# A nanobody against an HI0074 family nucleotidyltransferase substrate binding protein from Sulfurivirga

Target: MTDYSKLARALIHLRAQYDNWRTLPESTPALIREAVQESVIHRFETAWDALWKGLKRYLQDEVGLAEVPNGPNPILRLANENQLLPSSIDEWLYYARLRVQTAHDYSEQKAQEALEAMARFIADAEKLFSVLTGTTPDAYSPTR

Starting nanobody, numbered sequentially along the chain: EVQLVESGGGLVQAGGSLRLSCVASGIIFSLVTMAWYRQPPGNERDWVATIKRRSTRYADSVKGRFTVSRDNAKNTLYLQMNSLEPEDTATYYCWDALSQIWGQGTLVTVSS

The predicted pose of the binder on its target:
Amino acid sequence: MTDYSKLARALIHLRAQYDNWRTLPESTPALIREAVQESVIHRFETAWDALWKGLKRYLQDEVGLAEVPNGPNPILRLANENQLLPSSIDEWLYYARLRVQTAHDYSEQKAQEALEAMARFIADAEKLFSVLTGTTPDAYSPTR
Amino acid sequence: EVQLVESGGGLVQAGGSLRLSCVASGIIFSLVTMAWYRQPPGNERDWVATIKRRSTRYADSVKGRFTVSRDNAKNTLYLQMNSLEPEDTATYYCWDALSQIWGQGTLVTVSS
Repeated sequence: MTDYSKLARALIHLRAQYDNWRTLPESTPALIREAVQESVIHRFETAWDALWKGLKRYLQDEVGLAEVPNGPNPILRLANENQLLPSSIDEWLYYARLRVQTAHDYSEQKAQEALEAMARFIADAEKLFSVLTGTTPDAYSPTR
Repeated sequence: EVQLVESGGGLVQAGGSLRLSCVASGIIFSLVTMAWYRQPPGNERDWVATIKRRSTRYADSVKGRFTVSRDNAKNTLYLQMNSLEPEDTATYYCWDALSQIWGQGTLVTVSS
């Protein structure tokens, strides 16, 4: 039925690079540190896009809504109304805002804001993945 | 308080059947996504089955033998286990995805 494999991989890759970024030695050259940081942000964007689209499909398939909006904010509000979100709607709308900020005007300030929220986002996203699938990203297998 | 409580475990001969129950109490109960896991003695906890609002999913090792279901009026999740094998020996846990809460577990022992 619905296959969440791409979302699972995106979340695994995001967590791995975030953990890598957190543990970079202080001796790491600045350009390398910047490249890892940019990779975390890019993986956040990929994971975010896959996550809200996966949530949209869940609303269609498991809640059975014939018409669902096409966009992250209305999907998040609809998910909140259906008690699917593992944390407050305000947190999820904040993550949506971070995604928009990283896409248009990359700046060190916007990257740092996203990085400061990254651990919280990853934890929330993995919980939501569990709601969508019943498993963790690492344990996920498509059902035959 | 808020908790999940499994029951129905016990000793059964190979080929036999058991039905496990998981009763949810408190304000955390969610009927969106719940799962059964099992932990064989000395091993890691393995996924067994998931129930969502409209669909179910099973590990290959139990497909065709186990059935997950629920009764929303009783806030109860069930696992019907048929054609049990010694390899099914484990402590079985229910789990609620939204709250991330585990039950305490119920032991199933399948003798040969």

All structures and outcomes here come from computational prediction, and real binding may differ.

## CDR1 and its neighbouring loops

With p.Thr33Leu and p.Arg57Phe, the binder is predicted to bind far less readily. Thr33 hydrogen-bonds to target Tyr58 and the Val131 backbone, and Arg57 to the Thr133 backbone. Neither hydrophobic replacement can supply those bonds, and the variant cannot be placed reliably.

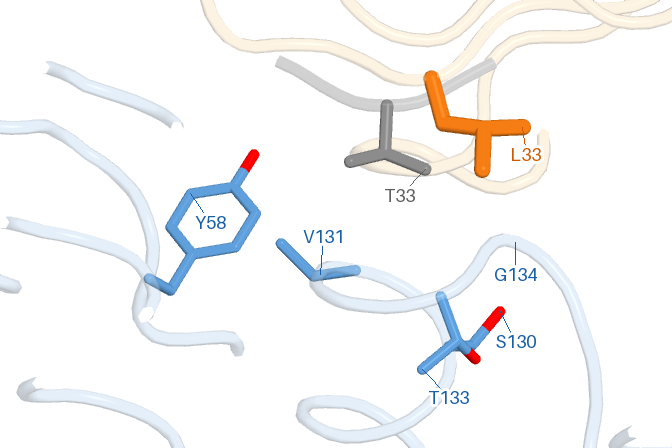
Binder change p.Thr33Leu appears near target Tyr58 and Val131, with the old side chain gray, the new one orange and target residues blue. Each close-up shows one of several predicted models, with close polar atoms joined by dashes; the text follows the consensus of the predictions, so the two can differ.

The variant combining p.Ser30Gly, p.Thr33Asn and p.Arg53Phe is classed as strongly affinity-reducing in the model. Its position is uncertain. Ser30 has no stable contact to lose, so likelier causes are altering Thr33's fit against target Val131 or removing Arg53's hydrogen bond to the Asn82 backbone.

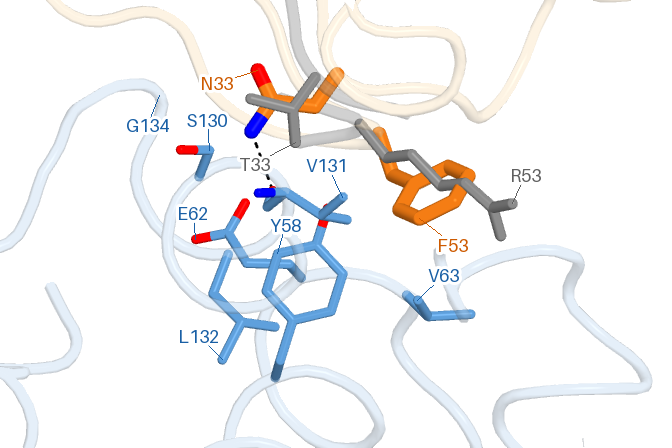
Binder changes p.Arg53Phe and p.Thr33Asn are shown with target Tyr58, Glu62 and Val131.

Against the running best, the p.Ser55Gly and p.Leu98Phe variant is expected to bind much more weakly. No dependable complex emerges. Glycine lacks the hydroxyl that bonds to target Glu62, while phenylalanine may fit poorly where CDR3's Leu98 meets target Pro86 and Val131.

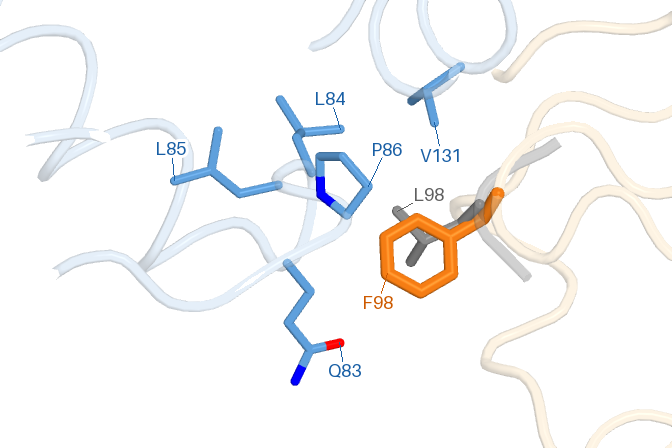
Binder change p.Leu98Phe is shown with target Pro86 and Val131.

## The surface around target Gly134

Carrying p.Ala35Tyr, p.Thr50Leu and p.Arg57His, the binder has far lower predicted affinity. Ala35 and Thr50 lie by target Gly134, where larger side chains could obstruct a close approach, and Arg57's bond to target Thr133 is also at risk. The uncertain placement leaves the cause open.

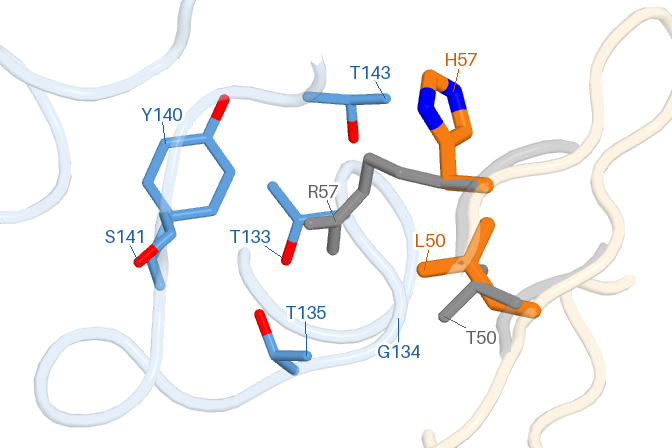
Binder changes p.Arg57His and p.Thr50Leu are overlaid on the earlier pose near target Thr133 and Gly134.

The pair p.Arg57Leu and p.Leu98Met is predicted to enhance affinity and becomes the running best. Leu57 trades the bond to target Thr133 for contact with Arg144. Flexible Met98 keeps target Pro86 and Val131 and also reaches Leu84 and Leu85. Binder Trp95 and Gln100 gain contacts, while Tyr37, Trp47 and Thr50 loosen from target Gly134 and Thr135. Broader hydrophobic contact may help, but neither change is tested alone.

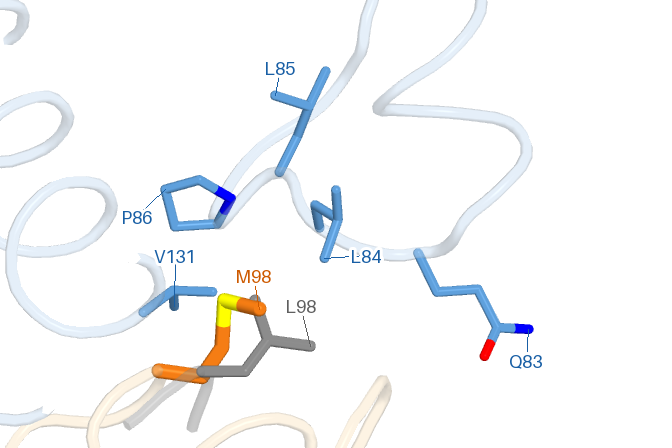
Binder change p.Leu98Met is shown with target Leu84, Leu85, Pro86 and Val131.

## CDR2 and the flanking residues

The p.Thr33Leu, p.Lys52Arg and p.Ser55Leu variant is expected to bind far more weakly than the running best. Its placement is unresolved. The leucines remove hydroxyls that bond to target Val131 and Glu62, plausibly a greater disturbance than arginine replacing Lys52 beside target Glu62 and Leu132.

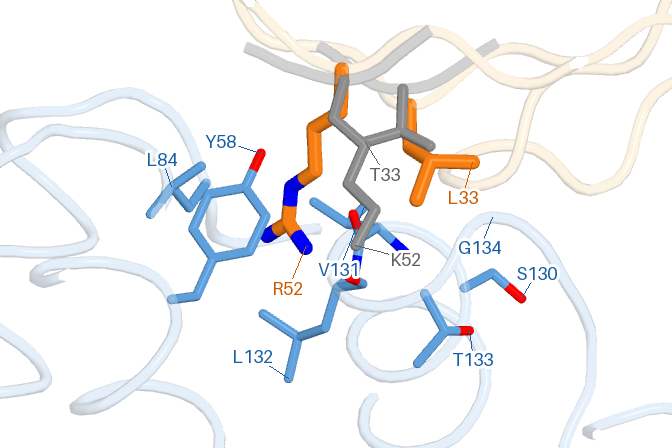
Binder changes p.Thr33Leu and p.Lys52Arg are overlaid on the earlier pose near target Val131 and Leu132.

Given p.Val32Trp and p.Lys52Arg, the binder binds less readily in the prediction. Arg52 retains the hydrogen bond to target Leu132's backbone and forms a salt bridge with Glu62, but leaves Thr133. Trp32 exchanges valine's contact with target Leu84 for polar Asn82 and Gln83, perhaps poorer partners for its ring.

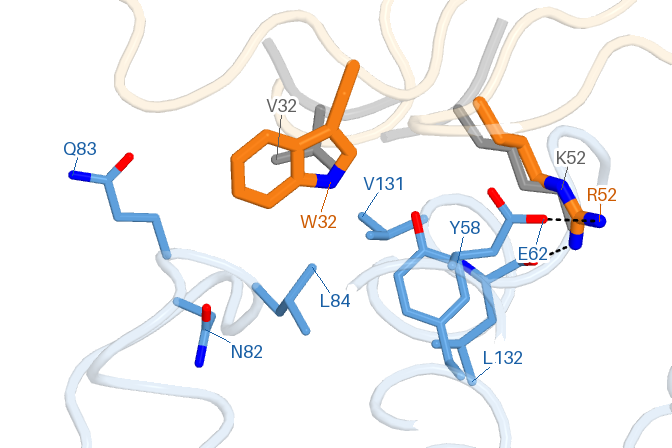
Binder changes p.Lys52Arg and p.Val32Trp are shown with target Glu62, Asn82, Gln83 and Leu132.

The combination p.Ala35His, p.Lys52Leu and p.Leu57Tyr sharply reduces computed affinity. No trustworthy arrangement is found. Histidine may crowd target Gly134, leucine cannot make Lys52's bond to target Leu132, and tyrosine adds bulk near target Arg144.

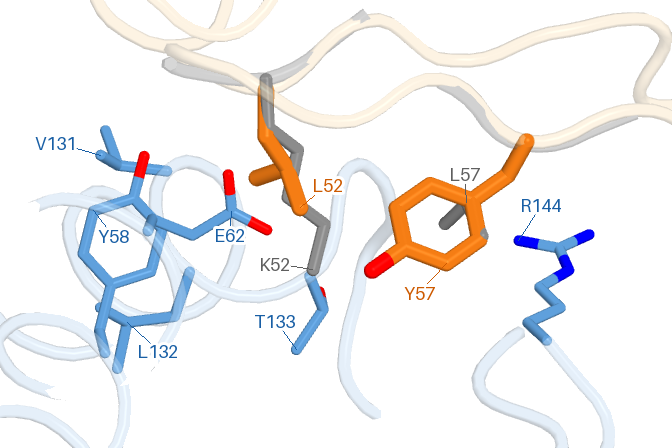
Binder changes p.Lys52Leu and p.Leu57Tyr are overlaid on the earlier pose near target Glu62, Leu132 and Arg144.

Versus the running best, the p.Ala35Asn and p.Met98Arg variant is modelled as binding much more weakly. It too has no reliable placement. Arginine brings charge to the hydrophobic target patch that Met98 covers, and asparagine again enlarges the side chain facing target Gly134.

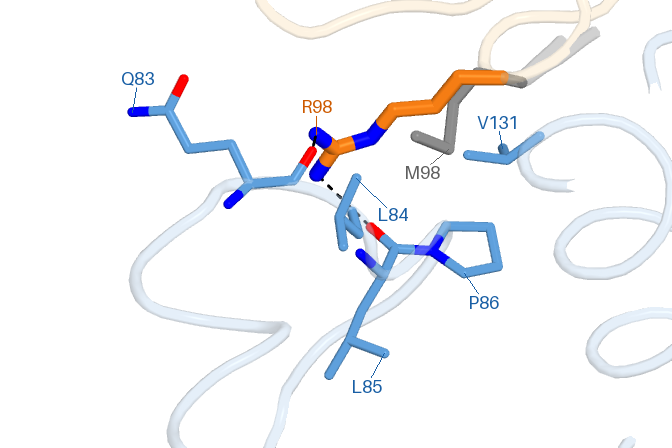
Binder change p.Met98Arg is shown with target Leu84, Leu85, Pro86 and Val131.

With p.Ser55Asp and p.Leu57Ile, the binder is expected to bind less readily. Ile57 preserves the contact with target Arg144. Asp55, however, loses serine's hydrogen bonds to target Glu62 and puts one negative charge beside another, making repulsion the likelier explanation.

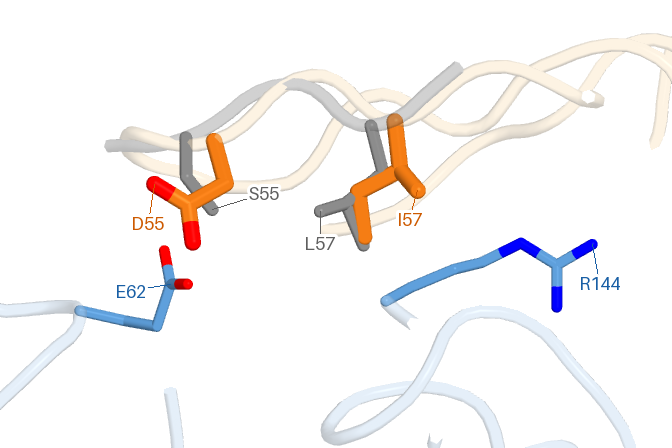
Binder changes p.Ser55Asp and p.Leu57Ile are shown with target Glu62 and Arg144.

The variant with p.Val32Ala and p.Thr50Val is classed as affinity-reducing in the model. The binder sits differently: Ala32 has no lasting contact to replace valine's with target Leu84, and position 50 moves from the edge of target Gly134 to target Leu31 and Ile32. This rearrangement obscures each change's own effect.

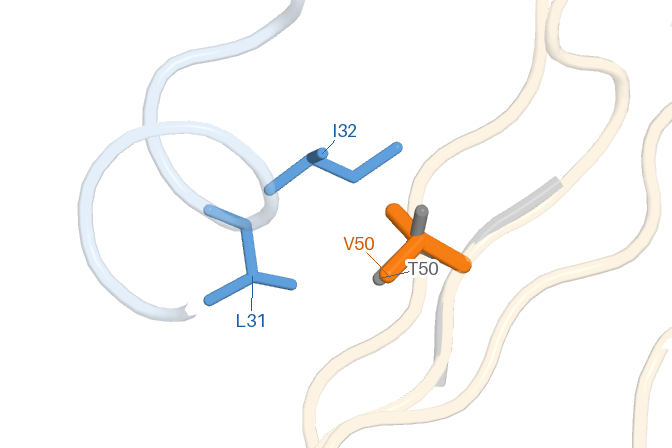
Binder change p.Thr50Val is shown by target Leu31 and Ile32, with the old binder overlaid on the new pose.

The p.Thr50Ser and p.Lys52Thr variant is predicted to bind tighter and takes over as the running best. Where threonine only grazes target Gly134, Ser50 hydrogen-bonds to the backbone of both Thr133 and Gly134. Thr52 gives up lysine's bond to target Leu132 for one to Glu62. Binder Ala35, Tyr37 and Trp47 engage target Gly134 and Thr135, suggesting that smaller side chains let this face settle closer. Binder Arg53 and Ser55 lose some contact with Glu62, and Leu57 moves from target Arg144 to Tyr140.

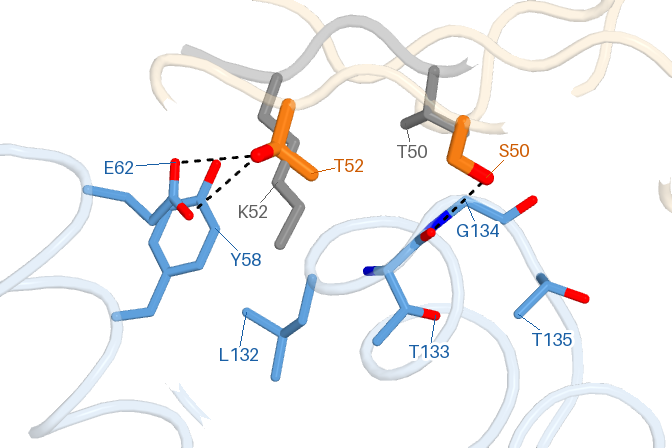
Binder changes p.Lys52Thr and p.Thr50Ser are shown with target Glu62, Thr133 and Gly134.

## The target's chain ends and helical face

After p.Leu57Arg and p.Met98Leu, the binder is expected to bind about as before, so the running best stands. Arg57 leaves target Tyr140 to lie against Met1 and Tyr4 and bond to the Thr2 backbone. Leu98 no longer reaches target Leu84 or Leu85, and binder Ala35, Tyr37 and Ser50 lose interactions with target Gly134. Gains and losses apparently cancel.

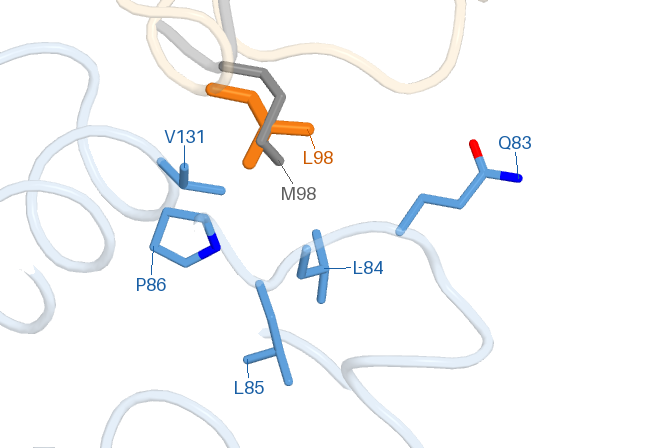
Binder change p.Met98Leu is shown with target Leu84, Leu85, Pro86 and Val131.

The pair p.Ser55Tyr and p.Leu57Phe lowers predicted affinity. Phe57 stays against target Tyr140, while Tyr55 touches target Met1, Asp61 and Glu62 but loses serine's hydrogen bond to Glu62. Binder Ala35, Arg53 and Met98 also shed contacts, so the rings may be nudging the interface apart.

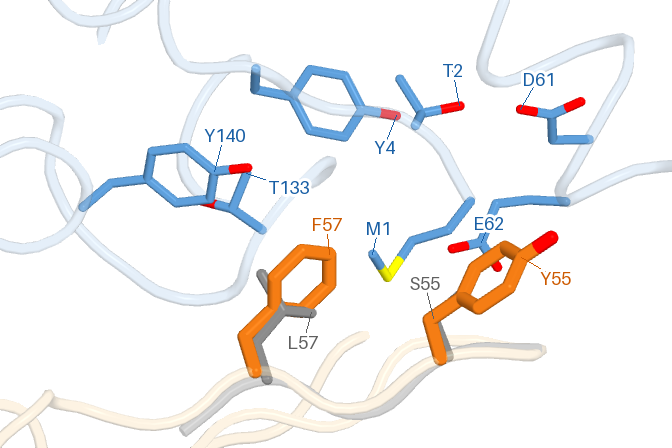
Binder changes p.Leu57Phe and p.Ser55Tyr are shown with target Met1, Asp61, Glu62 and Tyr140.

Beside the running best, the p.Thr33Arg and p.Arg53Val variant is computed to bind far more weakly. Its position is doubtful. Arginine may be too long for Thr33's place against target Val131, and valine cannot reproduce Arg53's bond to target Asn82.

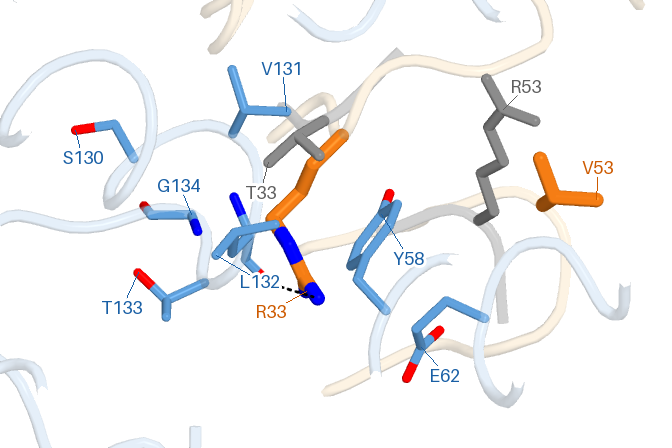
Binder changes p.Thr33Arg and p.Arg53Val are shown with target Glu62 and Val131.

With p.Leu57Arg, p.Trp95His and p.Met98Leu, the binder is predicted to bind more readily, making this the running best. Arg57 and Leu98 repeat their contacts from the earlier neutral pair, with the same losses at target Gly134. That comparison points to p.Trp95His as the source of the gain in this background. Yet histidine only brushes target Ser130, whereas tryptophan rests on Ser130 and Gly134, so its own contacts do not explain the result. The smaller ring may let neighbours settle: binder Trp47 now bonds to the Gly134 backbone, Thr52 meets target Tyr58, and Gln100 meets target Lys127.

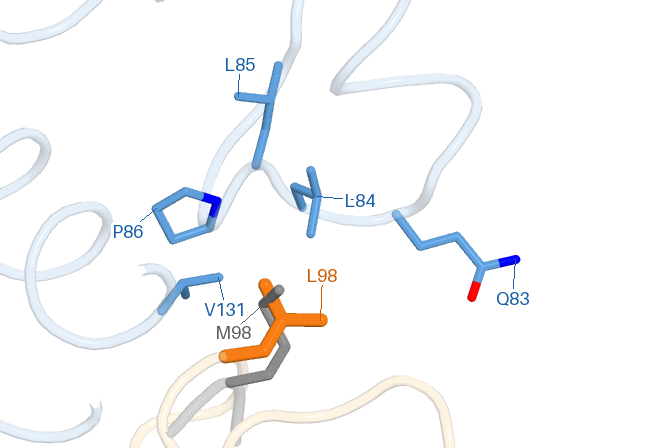
Binder change p.Met98Leu is shown with target Pro86 and Val131.

## What the target asks of a binder

This last variant is the best overall, with a confidently modelled interface and far better predicted binding than the start. Its net changes are p.Thr50Ser, p.Lys52Thr and p.Trp95His.

Final sequence: EVQLVESGGGLVQAGGSLRLSCVASGIIFSLVTMAWYRQPPGNERDWVASITRRSTRYADSVKGRFTVSRDNAKNTLYLQMNSLEPEDTATYYCHDALSQIWGQGTLVTVSS

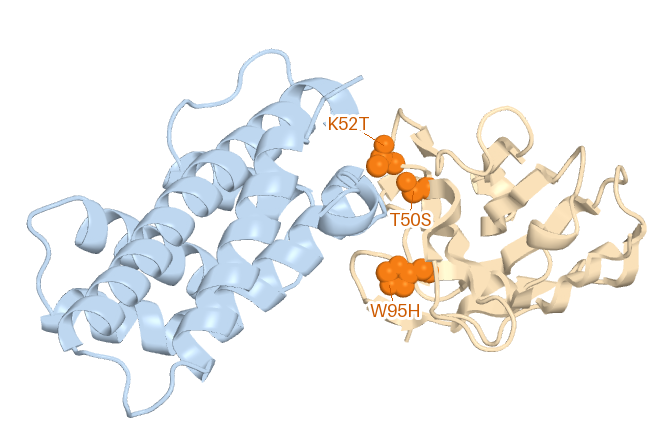
The final complex shows the target in pale blue, the binder in pale orange and side chains differing from the start as orange spheres.

The predictions favor small hydroxyl side chains on the binder: Thr33 at target Val131, Ser50 at the Thr133 backbone, and Thr52 and Ser55 at Glu62. The backbone of binder Arg53 and Arg54 also holds Glu62, while Arg53's side chain reaches target Asn82.

Around this polar core, they favor binder Trp47 against target Thr135 and Ala139, Ala97 against Ser130 and Val131, and leucine or methionine at binder position 98 against Pro86 and Val131. Binder position 57 accepts arginine or leucine, and histidine is preferred to tryptophan at 95 in the one background tested.

The predictions argue against replacing binder Thr33 or Arg53, enlarging Ala35, placing an acid or a bulky group at 55, or putting charge at 98. These warnings remain inferences, because each such change comes with others.